Nanobody substitutions against a bacterial peptidyl-prolyl cis-trans isomerase

The target is a bacterial peptidyl-prolyl cis-trans isomerase: MHNLAIADATKVTLNFSLSLEDGTVVDSNHGEDPVTFTVGDGNLLEGFEKAMYGLRAGDEREITILPEQGFGQPNENNVQEVPVTDFPEDLTLEVGLMLSFSDAQNTELPGVIKALQGETVLVDFNHPLAGRTLLFKVHIHSVSPAVTH

The starting nanobody, numbered sequentially along its chain: QVQLVESGGGLVQAGGSLRLSCAASGSTSSINVMGWYRQAPGKQRELVAAITFFGVTKYADSVKGRFTISRGNAKNTVYLQMNSLSVEDTAVYYCAAGFLVSRDRLGDEDVLAYWGQGTQVTVSS

Computed backbone of the complex, before any changes:
Amino acid sequence: MHNLAIADATKVTLNFSLSLEDGTVVDSNHGEDPVTFTVGDGNLLEGFEKAMYGLRAGDEREITILPEQGFGQPNENNVQEVPVTDFPEDLTLEVGLMLSFSDAQNTELPGVIKALQGETVLVDFNHPLAGRTLLFKVHIHSVSPAVTH
Amino acid sequence: QVQLVESGGGLVQAGGSLRLSCAASGSTSSINVMGWYRQAPGKQRELVAAITFFGVTKYADSVKGRFTISRGNAKNTVYLQMNSLSVEDTAVYYCAAGFLVSRDRLGDEDVLAYWGQGTQVTVSS
């Protein structure tokens, strides 16, 4: 069996660590059982998949994912003031609470409470990792074809 | 927009097993964590198990060794295998999903924007 390179429609088994520049670990299975995914199945952001292209079993890499390659830059227009009266009365509002909101196009979007301002609440609708540089460390254990005969 | 659909609840005899499933549909980039929470009558909703997109798990102490959370192959599906059930596991079980920015928040209700309707699990003695 050839040592297959990661590409579209390959099945990849790996250990990984994804962290912010400040050392905060977003997710990691370092020191634990490997996980498996298939490139192009829609489960992993394209930027992370592209960062691993060409790697083979046995490879280890530390890859910097800039916001342009990851979750983009934050847009200040996505931070909005919402009246306290728009929230359910039985909901305790606190900084860091994530809720689902409907936008003007009837799309549900997550928002995070950024600040409590008395009669208004500042809600951040940016992707939680927008503007963040990510460190993506990988150890590839196996690469196989996703499609078989 | 994410919608969560639970299945697999029901009535089971003490000592028995059930498998719950939850499928997320819609925008998958808005979630990287899913989990199961439960609420018994008169009690607060509590974590049962949570799992990240890459497979890192957290369990409530009360279910460790009896329950297993796992991810399906695609479309943000999770399962909860519940073994050695007792009457104290009787509750409405909710699937929930959100986006973590720190693994330290795994299991925290405050990072979960999407919730299912819940499925009843009843364990008879």

Nothing here is measured, and every structure and effect on binding is a computed prediction.

The first mutant carries T52->N in the nanobody's CDR2, and its predicted affinity is much lower than that of the starting design, which serves as the parent. Binder T52 lies against target D27 and hydrogen bonds to it, whereas the asparagine mutant cannot be placed reliably on the target. Asparagine can also donate a hydrogen bond, so the compact shape of threonine or the position of its hydroxyl may be what matters.

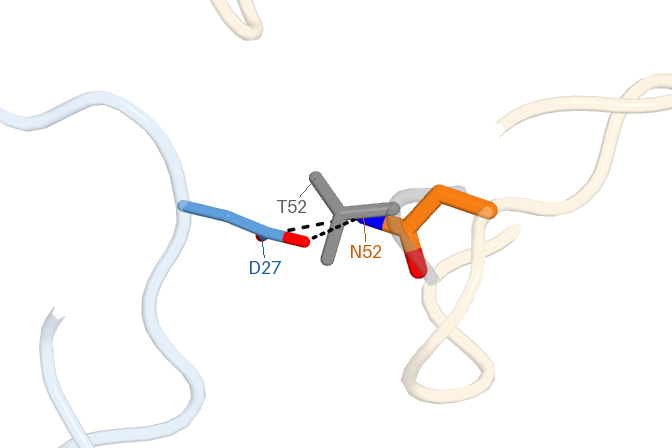
T52->N beside target D27, with the old side chain in gray, the new one in orange and the target in blue. Throughout, dashed lines are the polar contacts of just the one model drawn; the text follows the consensus of the predictions, so the two can differ.

R103->W, in CDR3, underperforms the parent in silico. Binder R103 pairs its backbone with that of target V25 and V26, rests on V25, hydrogen bonds to the backbone of S28 and forms a salt bridge with E32. With tryptophan the modelled complex is uncertain. A neutral ring cannot form the salt bridge, which is a plausible part of the cost.

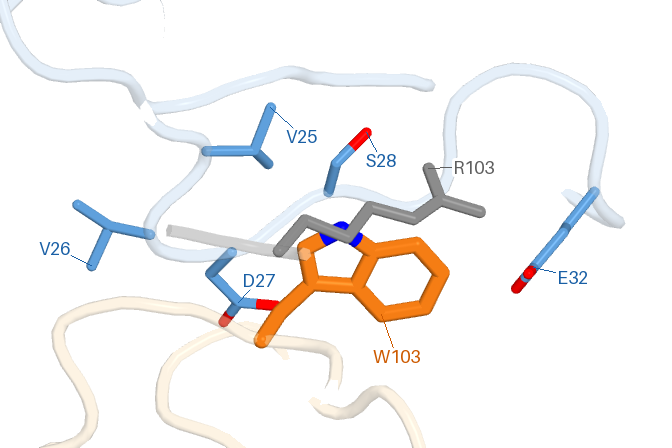
R103->W with target V25, V26, D27, S28 and E32.

T52->F brings a large predicted loss. Phenylalanine removes the hydroxyl that can bond to target D27 and puts a bulky hydrophobic ring next to a carboxylate. No dependable binding mode emerges, so crowding and the missing hydrogen bond are both only possible causes.

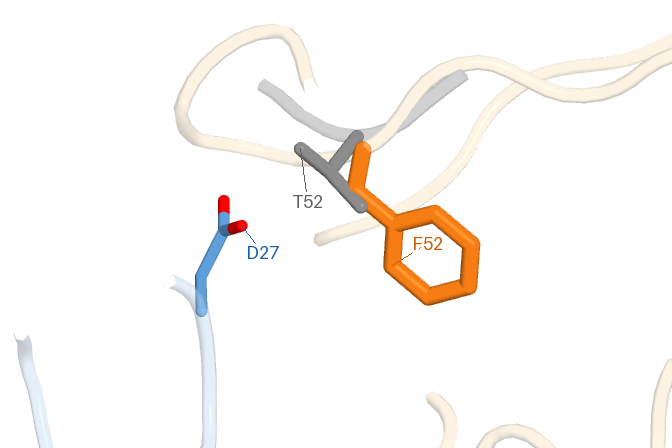
T52->F near target D27, with the mutant laid onto the parent's pose.

Y114->P, in CDR3, leaves predicted affinity about the same, and the parent is kept. Binder Y114 leans on target P110, while proline makes no lasting contact with the target. This suggests that the tyrosine's contact contributes little.

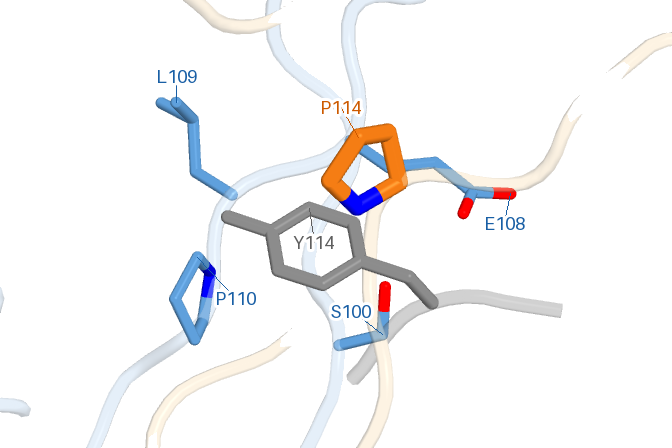
Y114->P with target S100, E108, L109 and P110.

T52->D is predicted to be severely damaging. The parent's hydrogen bond to target D27 gives way to a complex too uncertain to interpret. Aspartate would set one negative charge beside another, but neutral asparagine also fares badly, so repulsion is unlikely to be the whole explanation.

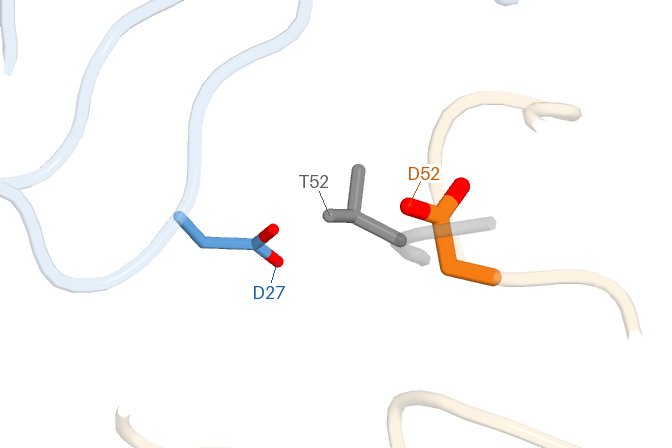
T52->D beside target D27.

With R103->Y, predicted affinity is far lower. Arginine ties CDR3 to target V25, V26, S28 and E32, and with tyrosine the nanobody has no convincing placement. As with tryptophan, a stiff neutral ring probably cannot stand in for a long, flexible cation. The contacts do not show why tyrosine costs more.

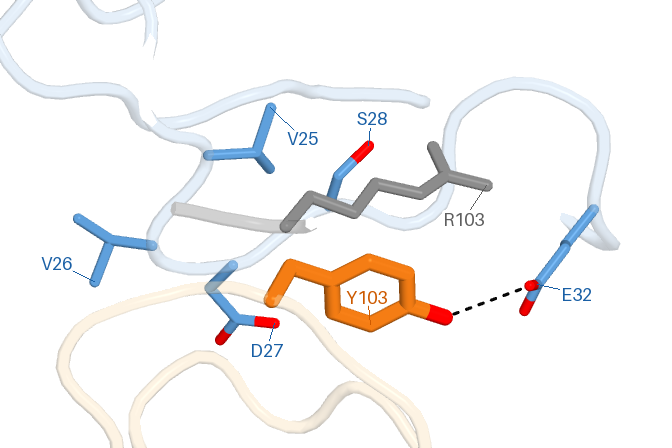
R103->Y with target V25, V26, D27, S28 and E32.

S102->G, also in CDR3, underperforms by a wide margin in silico. Binder S102 only grazes target T24, V25 and V26, yet the glycine mutant yields no trustworthy complex. Such light contact hardly explains the result. One possibility is that glycine loosens the loop just where neighbouring R103 pairs with the target's backbone.

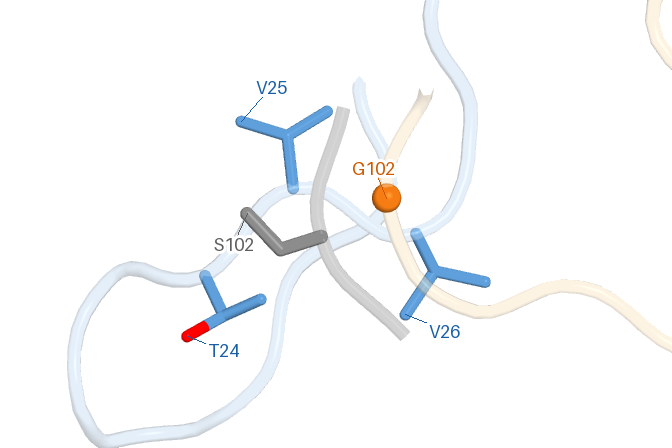
S102->G with target T24, V25 and V26.

L112->M, in CDR3, gives a large predicted gain, and this mutant becomes the parent. Neither leucine nor methionine keeps up a contact with the target, and the differences appear elsewhere. The backbone hydrogen bond to target H127 passes from binder S29 to S30, which also settles against that histidine. Binder F53 leaves target N43 and picks up F48, while binder F99 loses target F71. Methionine may alter how CDR3 sits on the nanobody and so reseat the interface, although no direct contact accounts for the gain.

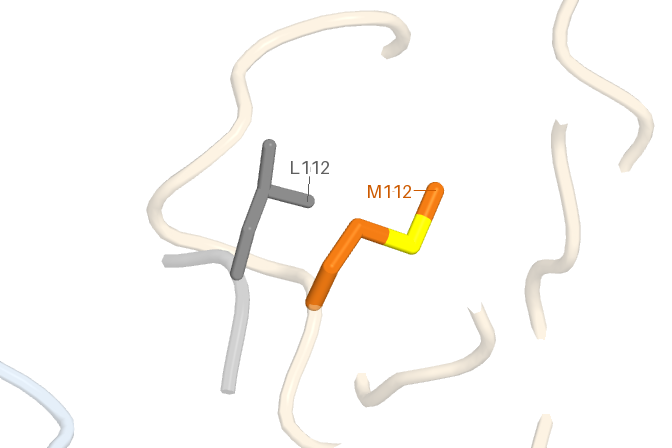
L112->M, with no target residue close enough to be drawn.

N32->F, in CDR1, has lower predicted affinity than the new parent. Binder N32 just brushes target F71 and L129, whereas phenylalanine presses against target L18, V26, D27 and F71. At the same time binder F53 loses target F71, and binder framework residue R71 loses its hydrogen bond and packing with target N43. The ring seems to win its own contacts by displacing others, so a better-packed side chain need not mean a better interface.

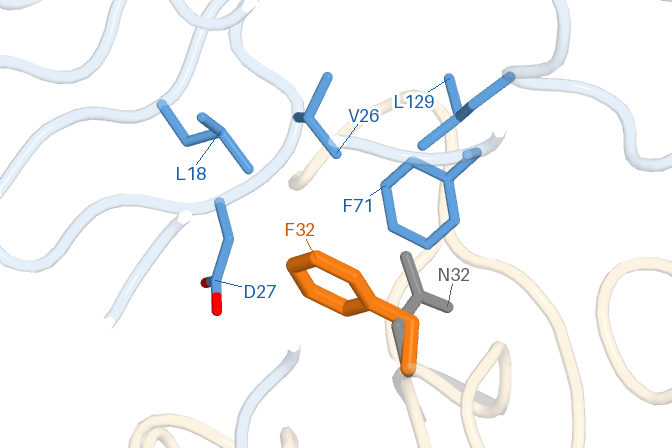
N32->F with target L18, V26, D27, F71 and L129.

F99->R, in CDR3, is predicted to be highly damaging. Arginine keeps the contacts that phenylalanine makes with target P110, H127 and P128 and adds a hydrogen bond to the backbone of N126, while binder F53 loses target F48. This proline-rich patch probably suits an aromatic ring, and the new hydrogen bond may not repay the cost of partly burying a charge.

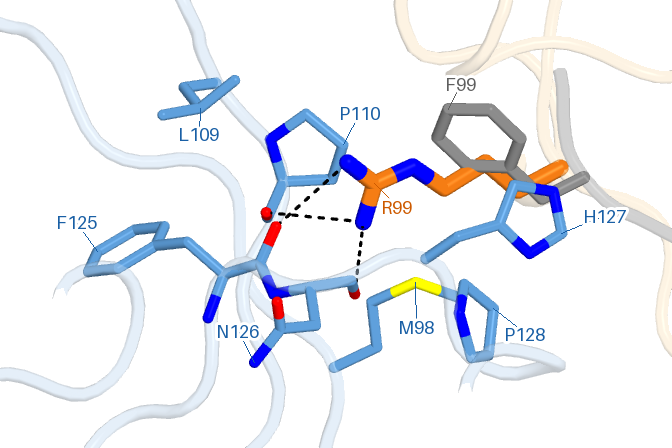
F99->R with target residues including P110, N126, H127 and P128.

F53->M, in CDR2, outperforms the parent in silico and is carried forward with L112->M. Binder F53 touches target L44, F48 and F71, and methionine retains F48 and F71. The hydrogen bond from binder R71 to target N43 also disappears, so the contacts alone do not explain the improvement. A flexible hydrophobic chain may fit against the two target rings more easily than another rigid ring does.

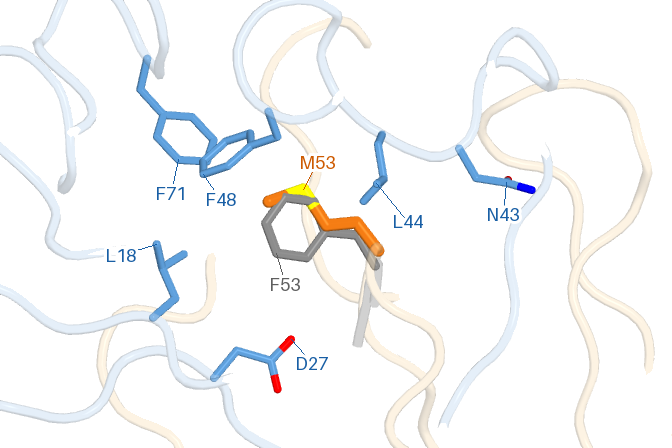
F53->M with target L18, D27, N43, L44, F48 and F71.

Next door, F54->Y produces a large predicted loss against this parent. Both rings contact target F16, L44, F48 and F136. The mutant even adds a contact between binder V56 and target N29 and restores the hydrogen bond from binder R71 to target N43. The likely difficulty is the added hydroxyl, which would give up water on entering a hydrophobic pocket with no evident bonding partner.

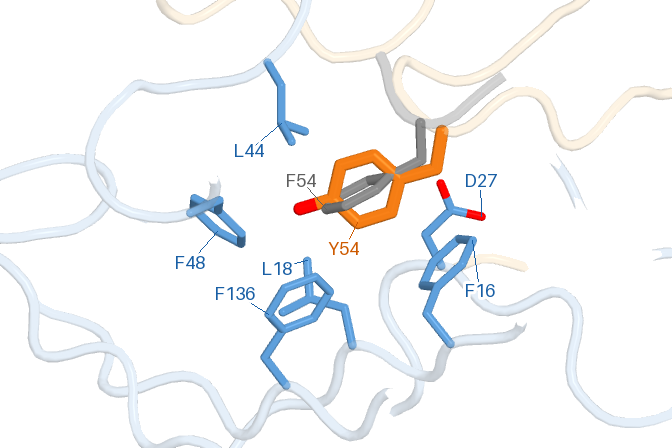
F54->Y with target F16, L18, D27, L44, F48 and F136.

S30->D, in CDR1, is predicted to be tolerated without benefit, so the parent stays. Aspartate, like serine, lies against target H127 and keeps the backbone hydrogen bond to it. A bond made through the main chain would be expected to depend little on the side chain.

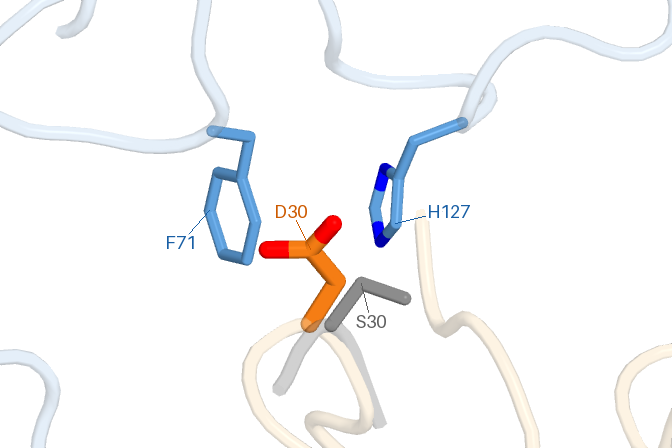
S30->D with target F71 and H127.

Predicted affinity is essentially unchanged by T28->I, also in CDR1, and the substitution is not kept. Neither threonine nor isoleucine engages the target consistently, so the added hydrophobic surface apparently has nothing there to act on.

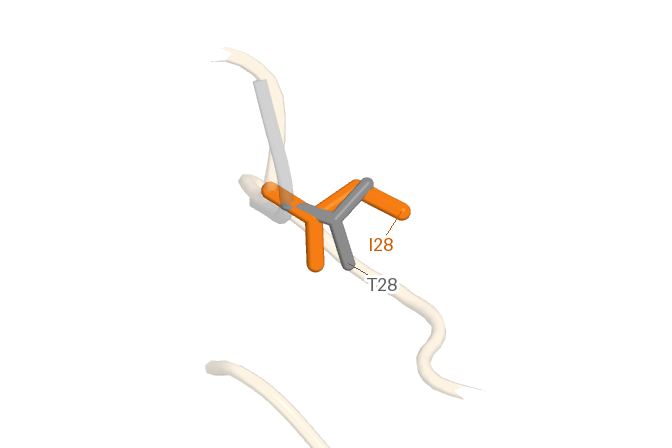
T28->I, with no target residue near enough to appear.

The T52->Y mutant falls far below the parent in predicted affinity. Tyrosine lies against target V26 and D27 but lacks threonine's hydrogen bond to D27, and binder R103 no longer rests on target V25. Taken with asparagine, phenylalanine and aspartate, this suggests a tight site that needs a small side chain with a well-placed hydroxyl.

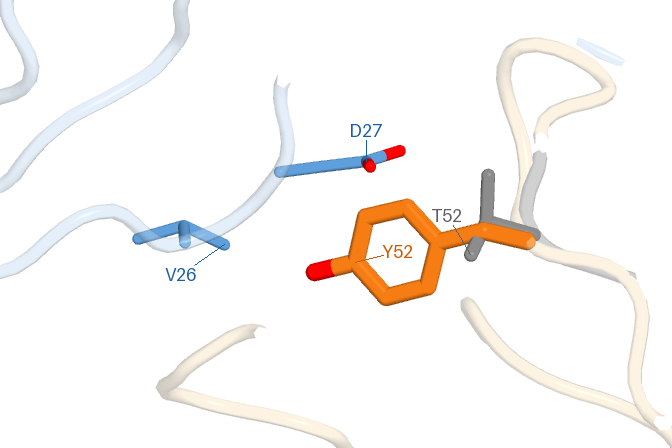
T52->Y with target V26 and D27.

S30->T is neutral in silico and leaves the parent in place. Threonine preserves the packing and backbone hydrogen bond with target H127 and also reaches target F71. The extra contact brings no clear advantage, again suggesting that the backbone does most of the work here.

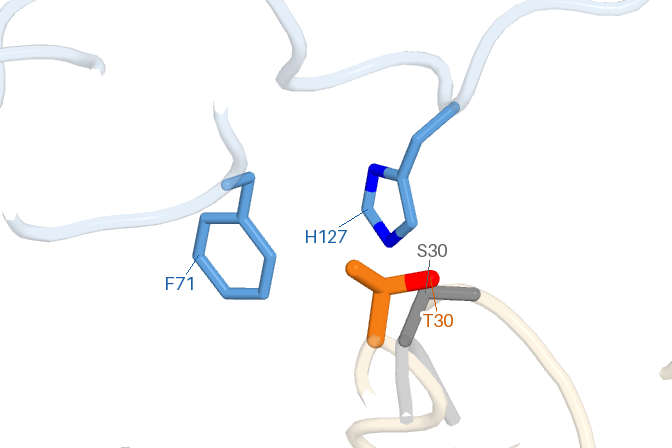
S30->T with target F71 and H127.

The best design of the series combines F53->M and L112->M. Its interface is modelled with confidence, and its predicted affinity is much higher than that of the starting nanobody.

Its sequence is: QVQLVESGGGLVQAGGSLRLSCAASGSTSSINVMGWYRQAPGKQRELVAAITMFGVTKYADSVKGRFTISRGNAKNTVYLQMNSLSVEDTAVYYCAAGFLVSRDRLGDEDVMAYWGQGTQVTVSS

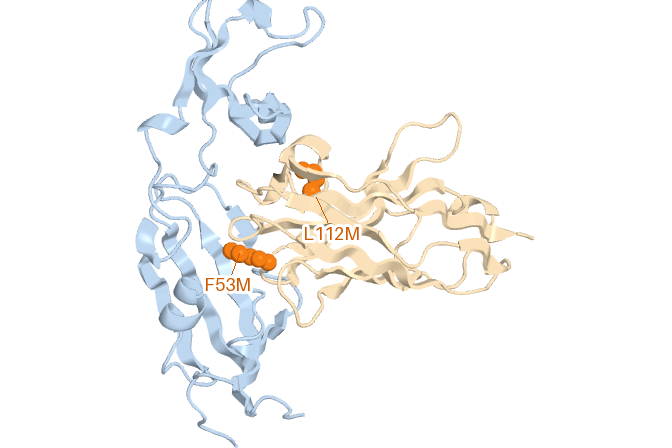
The whole final complex, with the target in pale blue, the nanobody in pale orange and the side chains that differ from the start as orange spheres.

Against this target, the predictions favor a CDR2 that pairs hydrophobic packing with a precise polar contact. Binder F54 sits among target F16, L44, F48 and F136, position 53 does better with methionine than phenylalanine against target F48 and F71, and binder T52 hydrogen bonds to target D27. In CDR3 they favor phenylalanine at 99 on target P110, H127 and P128, serine at 102, and arginine at 103, which pairs with the target strand at V25 and V26 and reaches E32. Methionine is strongly preferred to leucine at binder position 112, apparently through an indirect effect. Binder V56, V101 and A113 and framework residues Q1, R71, G72 and K75 also touch the target in the final model, but their preferences are untested.

The predictions argue against replacing binder T52 with larger or acidic residues, adding a hydroxyl to F54, or placing arginine at 99, glycine at 102, phenylalanine at 32 or an aromatic ring at 103. Binder positions 28, 30 and 114 accept the substitutions tried with little predicted change, which makes them the most plausible places to vary the sequence while keeping the interface.